# Fitting a Minibinder to a DUF2383 Domain-Containing Protein

How do you cover a greasy patch when it is ringed with charges? That is the problem posed by our target, a DUF2383 domain-containing protein from Bacillales. Its methionines, leucines and tyrosines lie among lysines and carboxylates, which give up water reluctantly. Every structure and outcome here is computed, and none has been checked by experiment.

Here is the target: MDNHSVAKELNKFLKGIYMGIHAYEHFIEKLDDEGVRAEFQRMQQEHKHNAALIAERIQNLGAVPADDEGIAGSIQGYISSLFLPDSQDAIVDKTLTGEDYYAIQMSEENVRGDLDPESRRLVETVLDTDRKHVEYLNTLKGRV

And here is our starting minibinder, 64 residues long: QNAFSYLTIDELKKLKTTIEKTIKGLEKQIENTDDEDESDIAEMLIRMRQHDLETVLEELKKKQ

Computed backbone of the complex, before any changes:
């Protein structure tokens, strides 16, 4: 895969990270438990850091990184149409879907085998962040 | 158990309709654009919504 094709794949990946950051913002606004809210803030900051790392890699490949997902209206419209509870349990389940299915599983399908070694290592580091978040979120479910 | 497990049959049916309409709107957006970035994002969103739809259908099957 040449640098241009790698940068395109990384930009798709980066836009997925931006969608996650925006979803975390909505969940943080609704969480009442200060400890859980603080952990969600920390996880959001980790996603922001990872977005910066991917953006820098895209620049080093000679391309221009996306600076947002360009779809905030579409995500906001879908979220507004949901009749889902805003309880902590529901937020944890929604966040698990985001981290486990949207971030980890879809990214493994989309970027598999097409990246240079350095970009692949970076993507795997980002996905390891998502896996750690899944571990934490599962501890919240397991406390019942 | 998932985020949709707390919903009633009636709420699940309404959510199913909402998800189906969202997918159709995204498909139309792909057909109406020549912008590859817009098309790629819409496709990503469709896959997310298809996963949500599968989950809703499974919950409906369990409760019906």
């Amino acid at each position: 895969m040449d640098n241009h094709s790698v940068a395109k794949e990384l930009n798709k990946f980066l836009k997925g990270i931006y969608m996650g950051i925006h979803a975390y913002e909505h969940f943080i606004e609704k969480l009442d438990d200060e400890g859980v809210r603080a952990e969600f803030q920390r996880m959001q900051q980790e996603h922001k850091h990872n977005a910066a790392l991917i953006a820098e890699r895209i620049q080093n490949l000679g391309a221009v990184p996306a600076d947002d997902e360009g779809i905030a209206g579409s995500i906001q419209g879908y979220i507004s149409s949901l009749f889902l509870p805003d309880s902590q349990d529901a937020i944890v389940d929604k966040t698990l879907t985001g981290e486990d299915y949207y971030a980890i599983q879809m990214s493994e399908e989309n970027v598999r085998g097409d990246l240079d070694p350095e970009s692949r290592r970076l993507v795997e580091t980002v996905l390891d962040t998502d896996r750690k978040h899944v571990e934490y979120l599962n501890t919240l479910k397991g406390r019942v | 158990q998932n985020a949709f497990s707390y919903l009633t049959i009636d709420e699940l049916k309404k959510l199913k309709t909402t998800i189906e309409k969202t997918i159709k709107g995204l498909e139309k957006q792909i057909e109406n654009t020549d912008d590859e970035d817009e098309s790629d994002i819409a496709e990503m969103l469709i896959r997310m919504r298809q996963h949500d739809l599968e989950t809703v259908l499974e919950e409906l099957k369990k409760k019906q």

The binder's second helix lies across target Met19 and Tyr102, while its N-terminal loop reaches target Leu84 and Asp93. Each trial edits the best design so far, which we call the working design.

## Along the second helix

We begin with Arg49→Phe. From what the model says, this edit likely diminishes binding. The arginine hydrogen-bonds to target Tyr102, whereas phenylalanine leans on target Tyr78 and has no polar group to offer. The new packing apparently does not repay the lost bond, so we keep arginine.

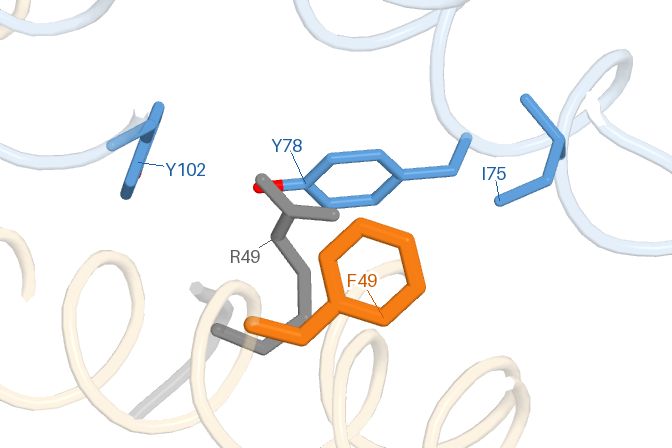
Arg49→Phe near target Tyr78 and Tyr102, with the old side chain gray, the new one orange and target residues blue. Here and below, any dashes link polar atoms that lie close in one sampled model; the description keeps to bonds found in a majority of the models.

Against the target, the nearby edit Arg47→Met makes for a worse predicted binder. Arginine rests on target Met106 and hydrogen-bonds to target Asn110. Methionine cannot be placed reliably, so blaming the missing polar tip is only an inference.

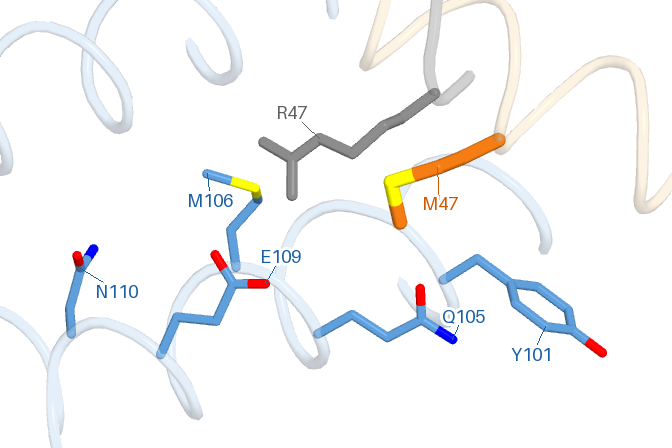
Arg47→Met beside target Met106, Glu109 and Asn110.

Next, Asp37→Tyr with His51→Ile is a large loss for predicted binding. We give up the aspartate's salt bridge to target Lys15 and the histidine's contact with target Tyr101. Neither replacement has a trustworthy position, and we cannot divide the blame. Both are dropped.

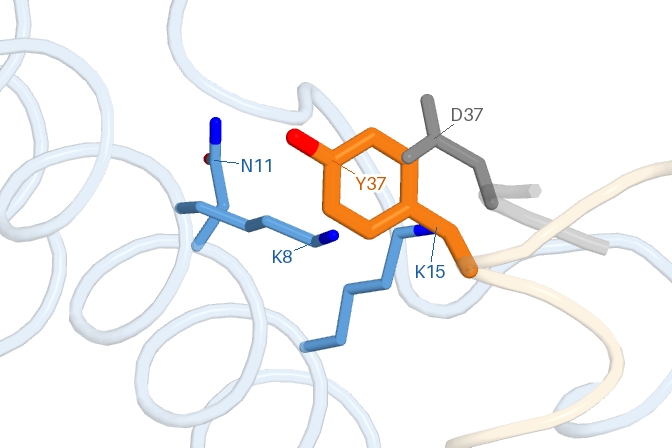
Asp37→Tyr near target Lys8, Asn11 and Lys15.

## The N-terminal loop and first helix

Now take Gln1→Ser in the loop, with Glu54→Lys in the second helix. Honestly, this mutant looks like an improvement in the model. Serine keeps the backbone hydrogen bond to target Lys141 and adds a hydrogen bond to target Asp93, although binder Phe4 and Leu7 leave target Leu84. Position 54 has no steady contact before or after. Serine offers the visible explanation, but the charge reversal could matter too, and both edits go forward.

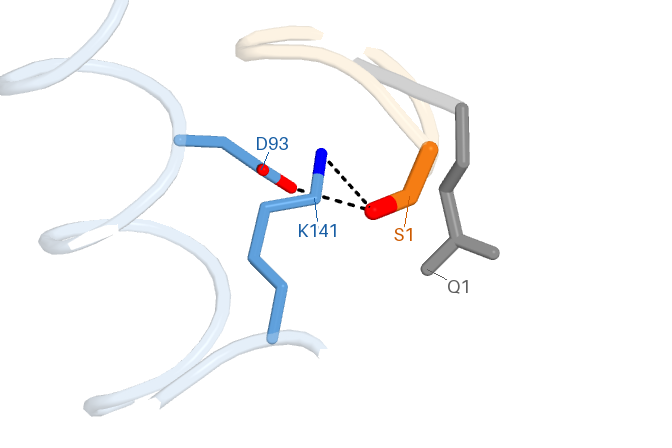
Gln1→Ser with target Asp93 and Lys141.

Introduced into the working design, Thr22→Gln produces a predicted gain in binding. This first-helix residue merely grazes the target, at Gln76 and Ile79 before and Ser81 after, which explains little. Elsewhere, binder Phe4, Met44 and Met48 pick up target Leu82, Lys12 and Tyr78 respectively, while other contacts go, including binder Arg49's bond to target Tyr102. Perhaps the whole interface settles differently. We keep glutamine.

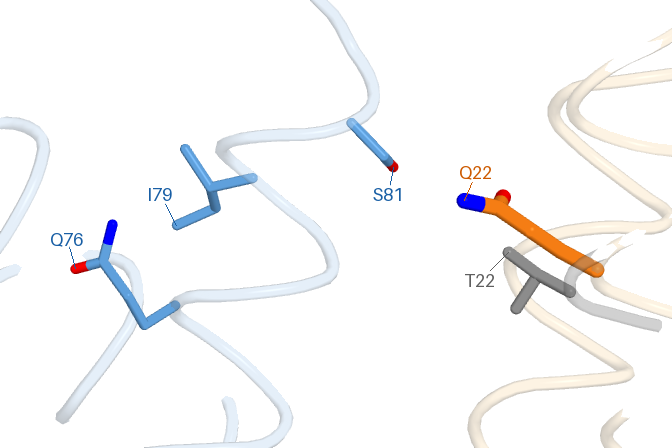
Thr22→Gln near target Gln76, Ile79 and Ser81.

From what the model says, Ser1→Tyr likely diminishes binding, and by a lot. Tyrosine reaches target Leu96 and Asp100, even hydrogen-bonding to the latter, but abandons serine's bonds to target Asp93 and Lys141. The bulky ring seems to pull the terminus from a more useful attachment. Serine stays.

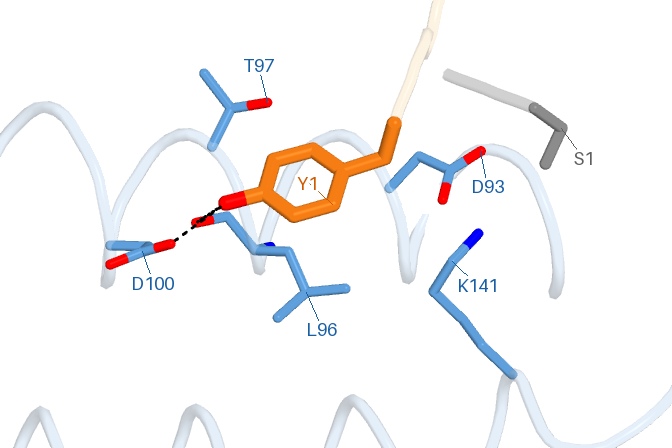
Ser1→Tyr among target Asp93, Leu96, Asp100 and Lys141, with the old binder laid onto the new pose.

## Around target Tyr78 and Ser81

Against the target, Arg49→Tyr in the second helix makes for a better predicted binder. By now the arginine lies against target Tyr78 and hydrogen-bonds to target Ser81, and tyrosine does the same. Binder Ile19 also gains target Leu82, while binder Asp52 loses its packing against target Tyr78. Plausibly a rigid ring does the job more economically than a flexible chain, provided it has the hydroxyl that phenylalanine lacks. Tyrosine joins the working design.

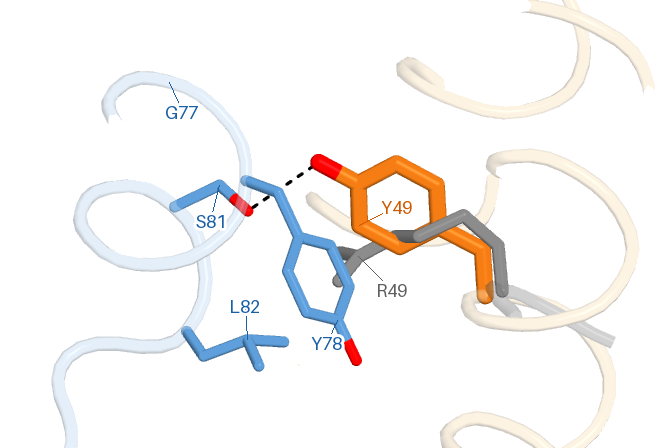
Arg49→Tyr beside target Tyr78, Ser81 and Leu82.

In the first helix, Thr18→Ser is computed to be binding-neutral. Threonine nestles against target Ser81, while serine hydrogen-bonds to that residue's backbone. It looks like an even trade, and we stay with threonine.

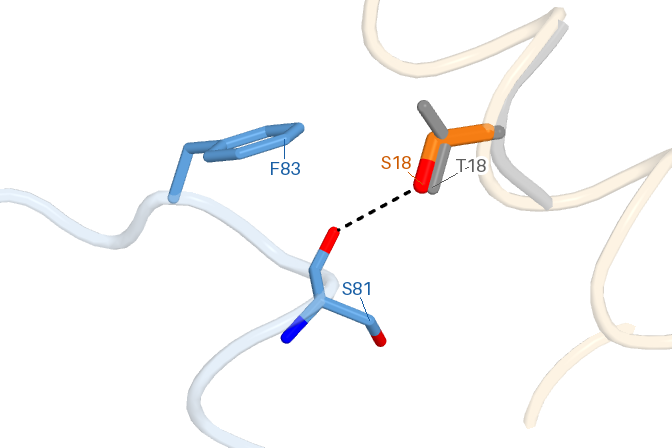
Thr18→Ser with target Ser81 and Phe83.

## Across the second helix's contact face

Now consider Asp37→Tyr with His51→Tyr. Honestly, the modelled mutant looks like a wash. Binder Tyr37 gives up the salt bridge but still touches target Lys15, adding target Ile71 and hydrogen bonds to the target backbone at Asp67 and Glu69. Binder Tyr51 extends histidine's contact with target Tyr101 to target Thr97 and Tyr102. The extra surface may only offset the lost charge pair, and neither edit is kept.

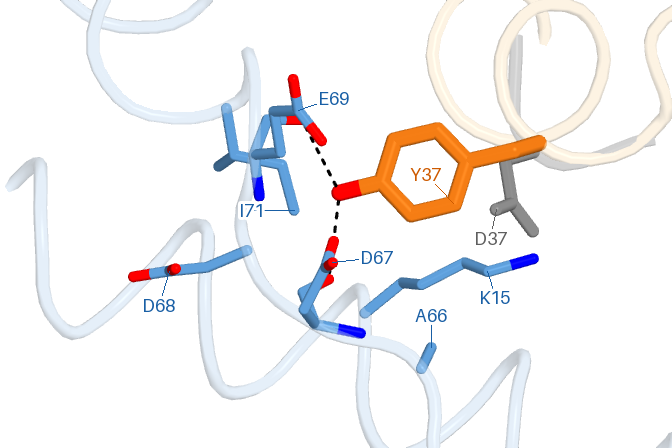
Asp37→Tyr among target Lys15, Asp67, Glu69 and Ile71.

Introduced into the working design, Asp52→Pro produces a large loss in predicted binding. Aspartate hydrogen-bonds to target Tyr78 and pairs with target Lys94, while proline only touches target Leu82. Proline also lacks the amide hydrogen a helix relies on, and the disturbance seems to travel, since binder Ser1 loses its bonds to the target.

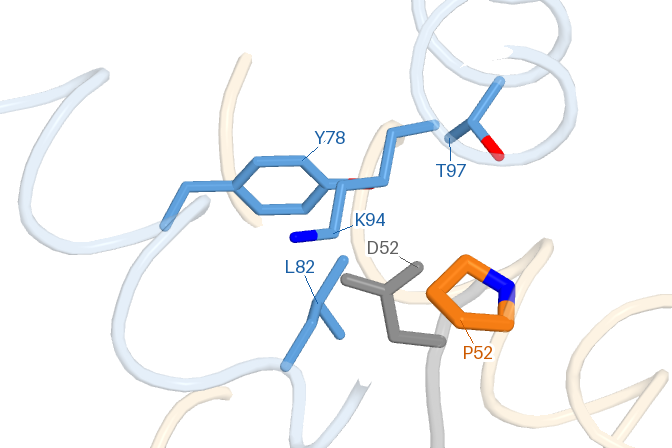
Asp52→Pro near target Tyr78, Leu82 and Lys94.

From what the model says, Arg47→Gln likely has no real effect on binding. A salt bridge with target Glu109 gives way to contact with target Met106 and a hydrogen bond to target Asn110. Set beside the methionine trial, this suggests that a polar tip matters more than charge. Arginine remains.

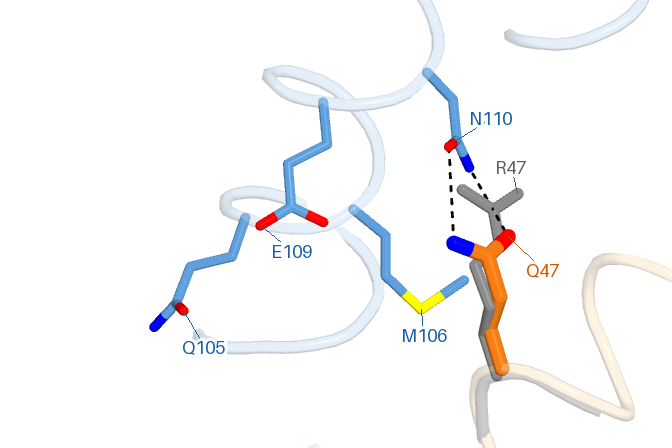
Arg47→Gln beside target Met106, Glu109 and Asn110.

Against the target, Met44→Ile with Tyr49→Arg makes for a worse binder in the prediction. Methionine spans target Lys12, Lys15 and Met19, but the shorter, branched isoleucine reaches only Met19, which binder Met48 now leaves. Arginine keeps tyrosine's partners, though binder Ile19 loses target Leu82. Since this also undoes an earlier gain, isoleucine's own cost is uncertain. We take neither edit.

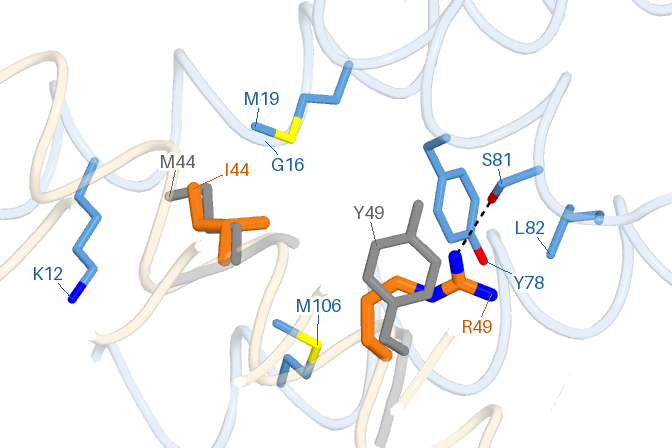
Met44→Ile and Tyr49→Arg with target Lys12, Met19, Tyr78 and Ser81.

## Around target Leu82 and Phe83

Back in the first helix, Leu15→Ala with Thr18→Ser is a gain for predicted binding. Leucine sits against target Leu82, which alanine only brushes. Serine again bonds to the backbone of target Ser81, and now meets target Phe83, as does binder Lys14. Binder Ala3 gains target Leu84, and binder Tyr49 gains target Leu82. Because serine alone is neutral in this same design, the gain points to alanine or the pairing, perhaps by making room for a closer fit. Both go forward.

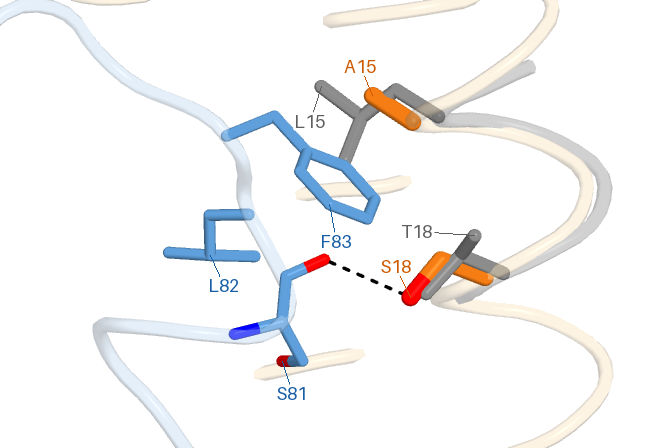
Leu15→Ala and Thr18→Ser near target Ser81, Leu82 and Phe83.

What about Ser18→Thr with Asp52→Phe? Honestly, this mutant looks like a big step backward in the model. Neither new side chain can be located with confidence. Serine's contacts are at stake, as are the aspartate's hydrogen bonds to target Tyr78 and Tyr102 and its salt bridge to target Lys94. Losing that network is the likelier cause, though the trial does not isolate it.

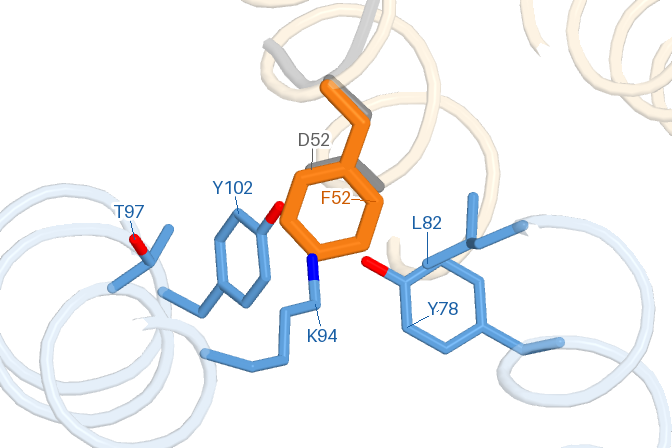
Asp52→Phe among target Tyr78, Lys94 and Tyr102, with the variant laid onto the earlier design's pose.

## The charged rim and the core beside it

Introduced into the working design's loop, Ala3→Tyr produces a loss in predicted binding. Alanine tucks against target Leu84 and Lys94. Tyrosine keeps those and adds target Asp93 and Thr97, so the contacts alone do not explain the loss. Perhaps the ring crowds charged groups that prefer water. Alanine stays.

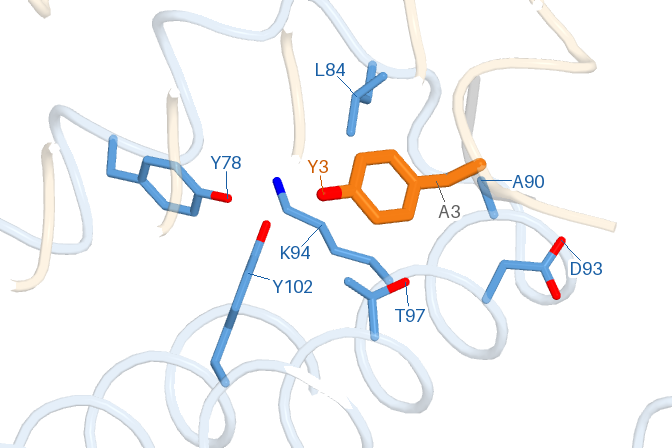
Ala3→Tyr near target Leu84, Asp93, Lys94 and Thr97.

From what the model says, Glu36→Lys with Leu45→Pro likely diminishes binding severely. In the second helix, glutamate pairs with target Lys8 and leucine covers target Met19 and Tyr78, but neither replacement holds a steady contact. Binder Asp37 and Asp40 also lose their salt bridges to target Lys15, with Asp37 turning to target Lys8. Charge repulsion and a disrupted helix are both plausible causes, and we discard the pair.

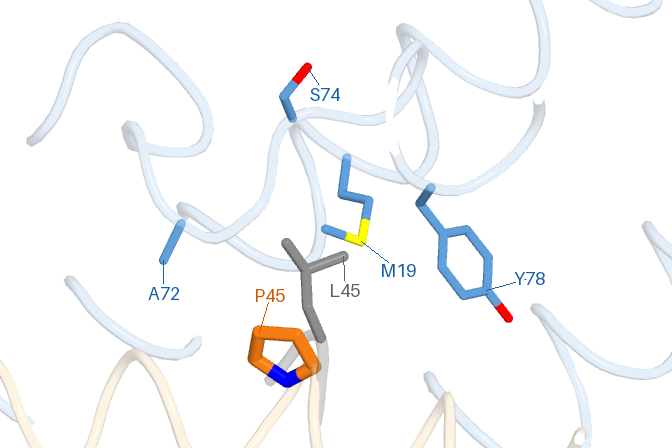
Leu45→Pro beside target Met19, Ser74 and Tyr78.

Against the target, Ala3→Leu with Arg47→Met makes for a worse predicted binder. Leucine spreads onto target Asp93 and Thr97, and binder Ser1 loses its bond to that aspartate. Methionine still touches target Met106 and removes a positive charge near target Arg112, but forfeits arginine's polar links to target Glu109 and Asn110. Each edit echoes an earlier loss, so either could contribute.

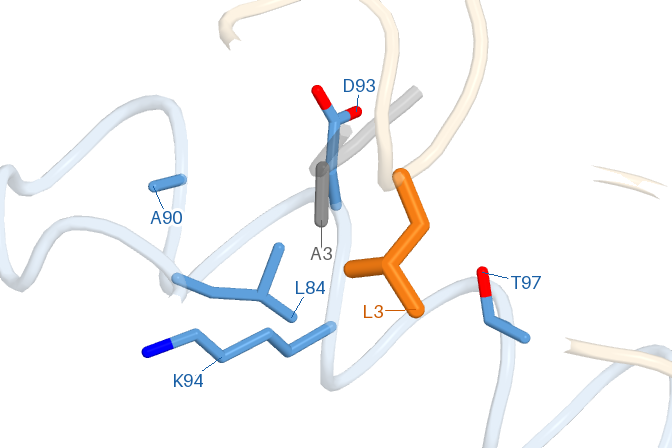
Ala3→Leu near target Leu84, Asp93, Lys94 and Thr97.

## The interface as a whole

The best design overall carries Gln1→Ser, Leu15→Ala, Thr18→Ser, Thr22→Gln, Arg49→Tyr and Glu54→Lys. It is predicted to bind far better than the start, and its interface is modelled with confidence.

Here is its sequence: SNAFSYLTIDELKKAKTSIEKQIKGLEKQIENTDDEDESDIAEMLIRMYQHDLKTVLEELKKKQ

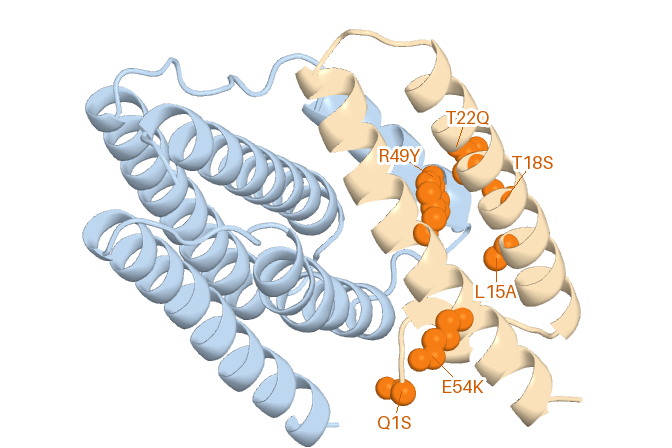
The whole final complex, with the target pale blue, the binder pale orange and side chains that differ from the start as orange spheres.

So what does this target want? The predictions favor an unbroken helix whose hydrophobic Met44, Leu45 and Met48 cover the target's patch around Met19 and Tyr78. Beside them, they favor a hydrogen-bonding ring at binder position 49, a polar tip at 47, and an aspartate at 52 to join target Tyr78, Tyr102 and Lys94. Acids at binder positions 36, 37 and 40 answer target Lys8 and Lys15.

At the edges, the predictions favor small residues: binder Ser1 and Ala3 near target Asp93 and Lys94, and binder Ala15 together with Ser18 near target Phe83. They argue against bulk at binder positions 1 and 3, proline in the second helix, and purely greasy replacements at 47, 49 or 52. On this surface, touching more of the target is not enough to improve predicted binding, especially when it costs a well-placed polar contact.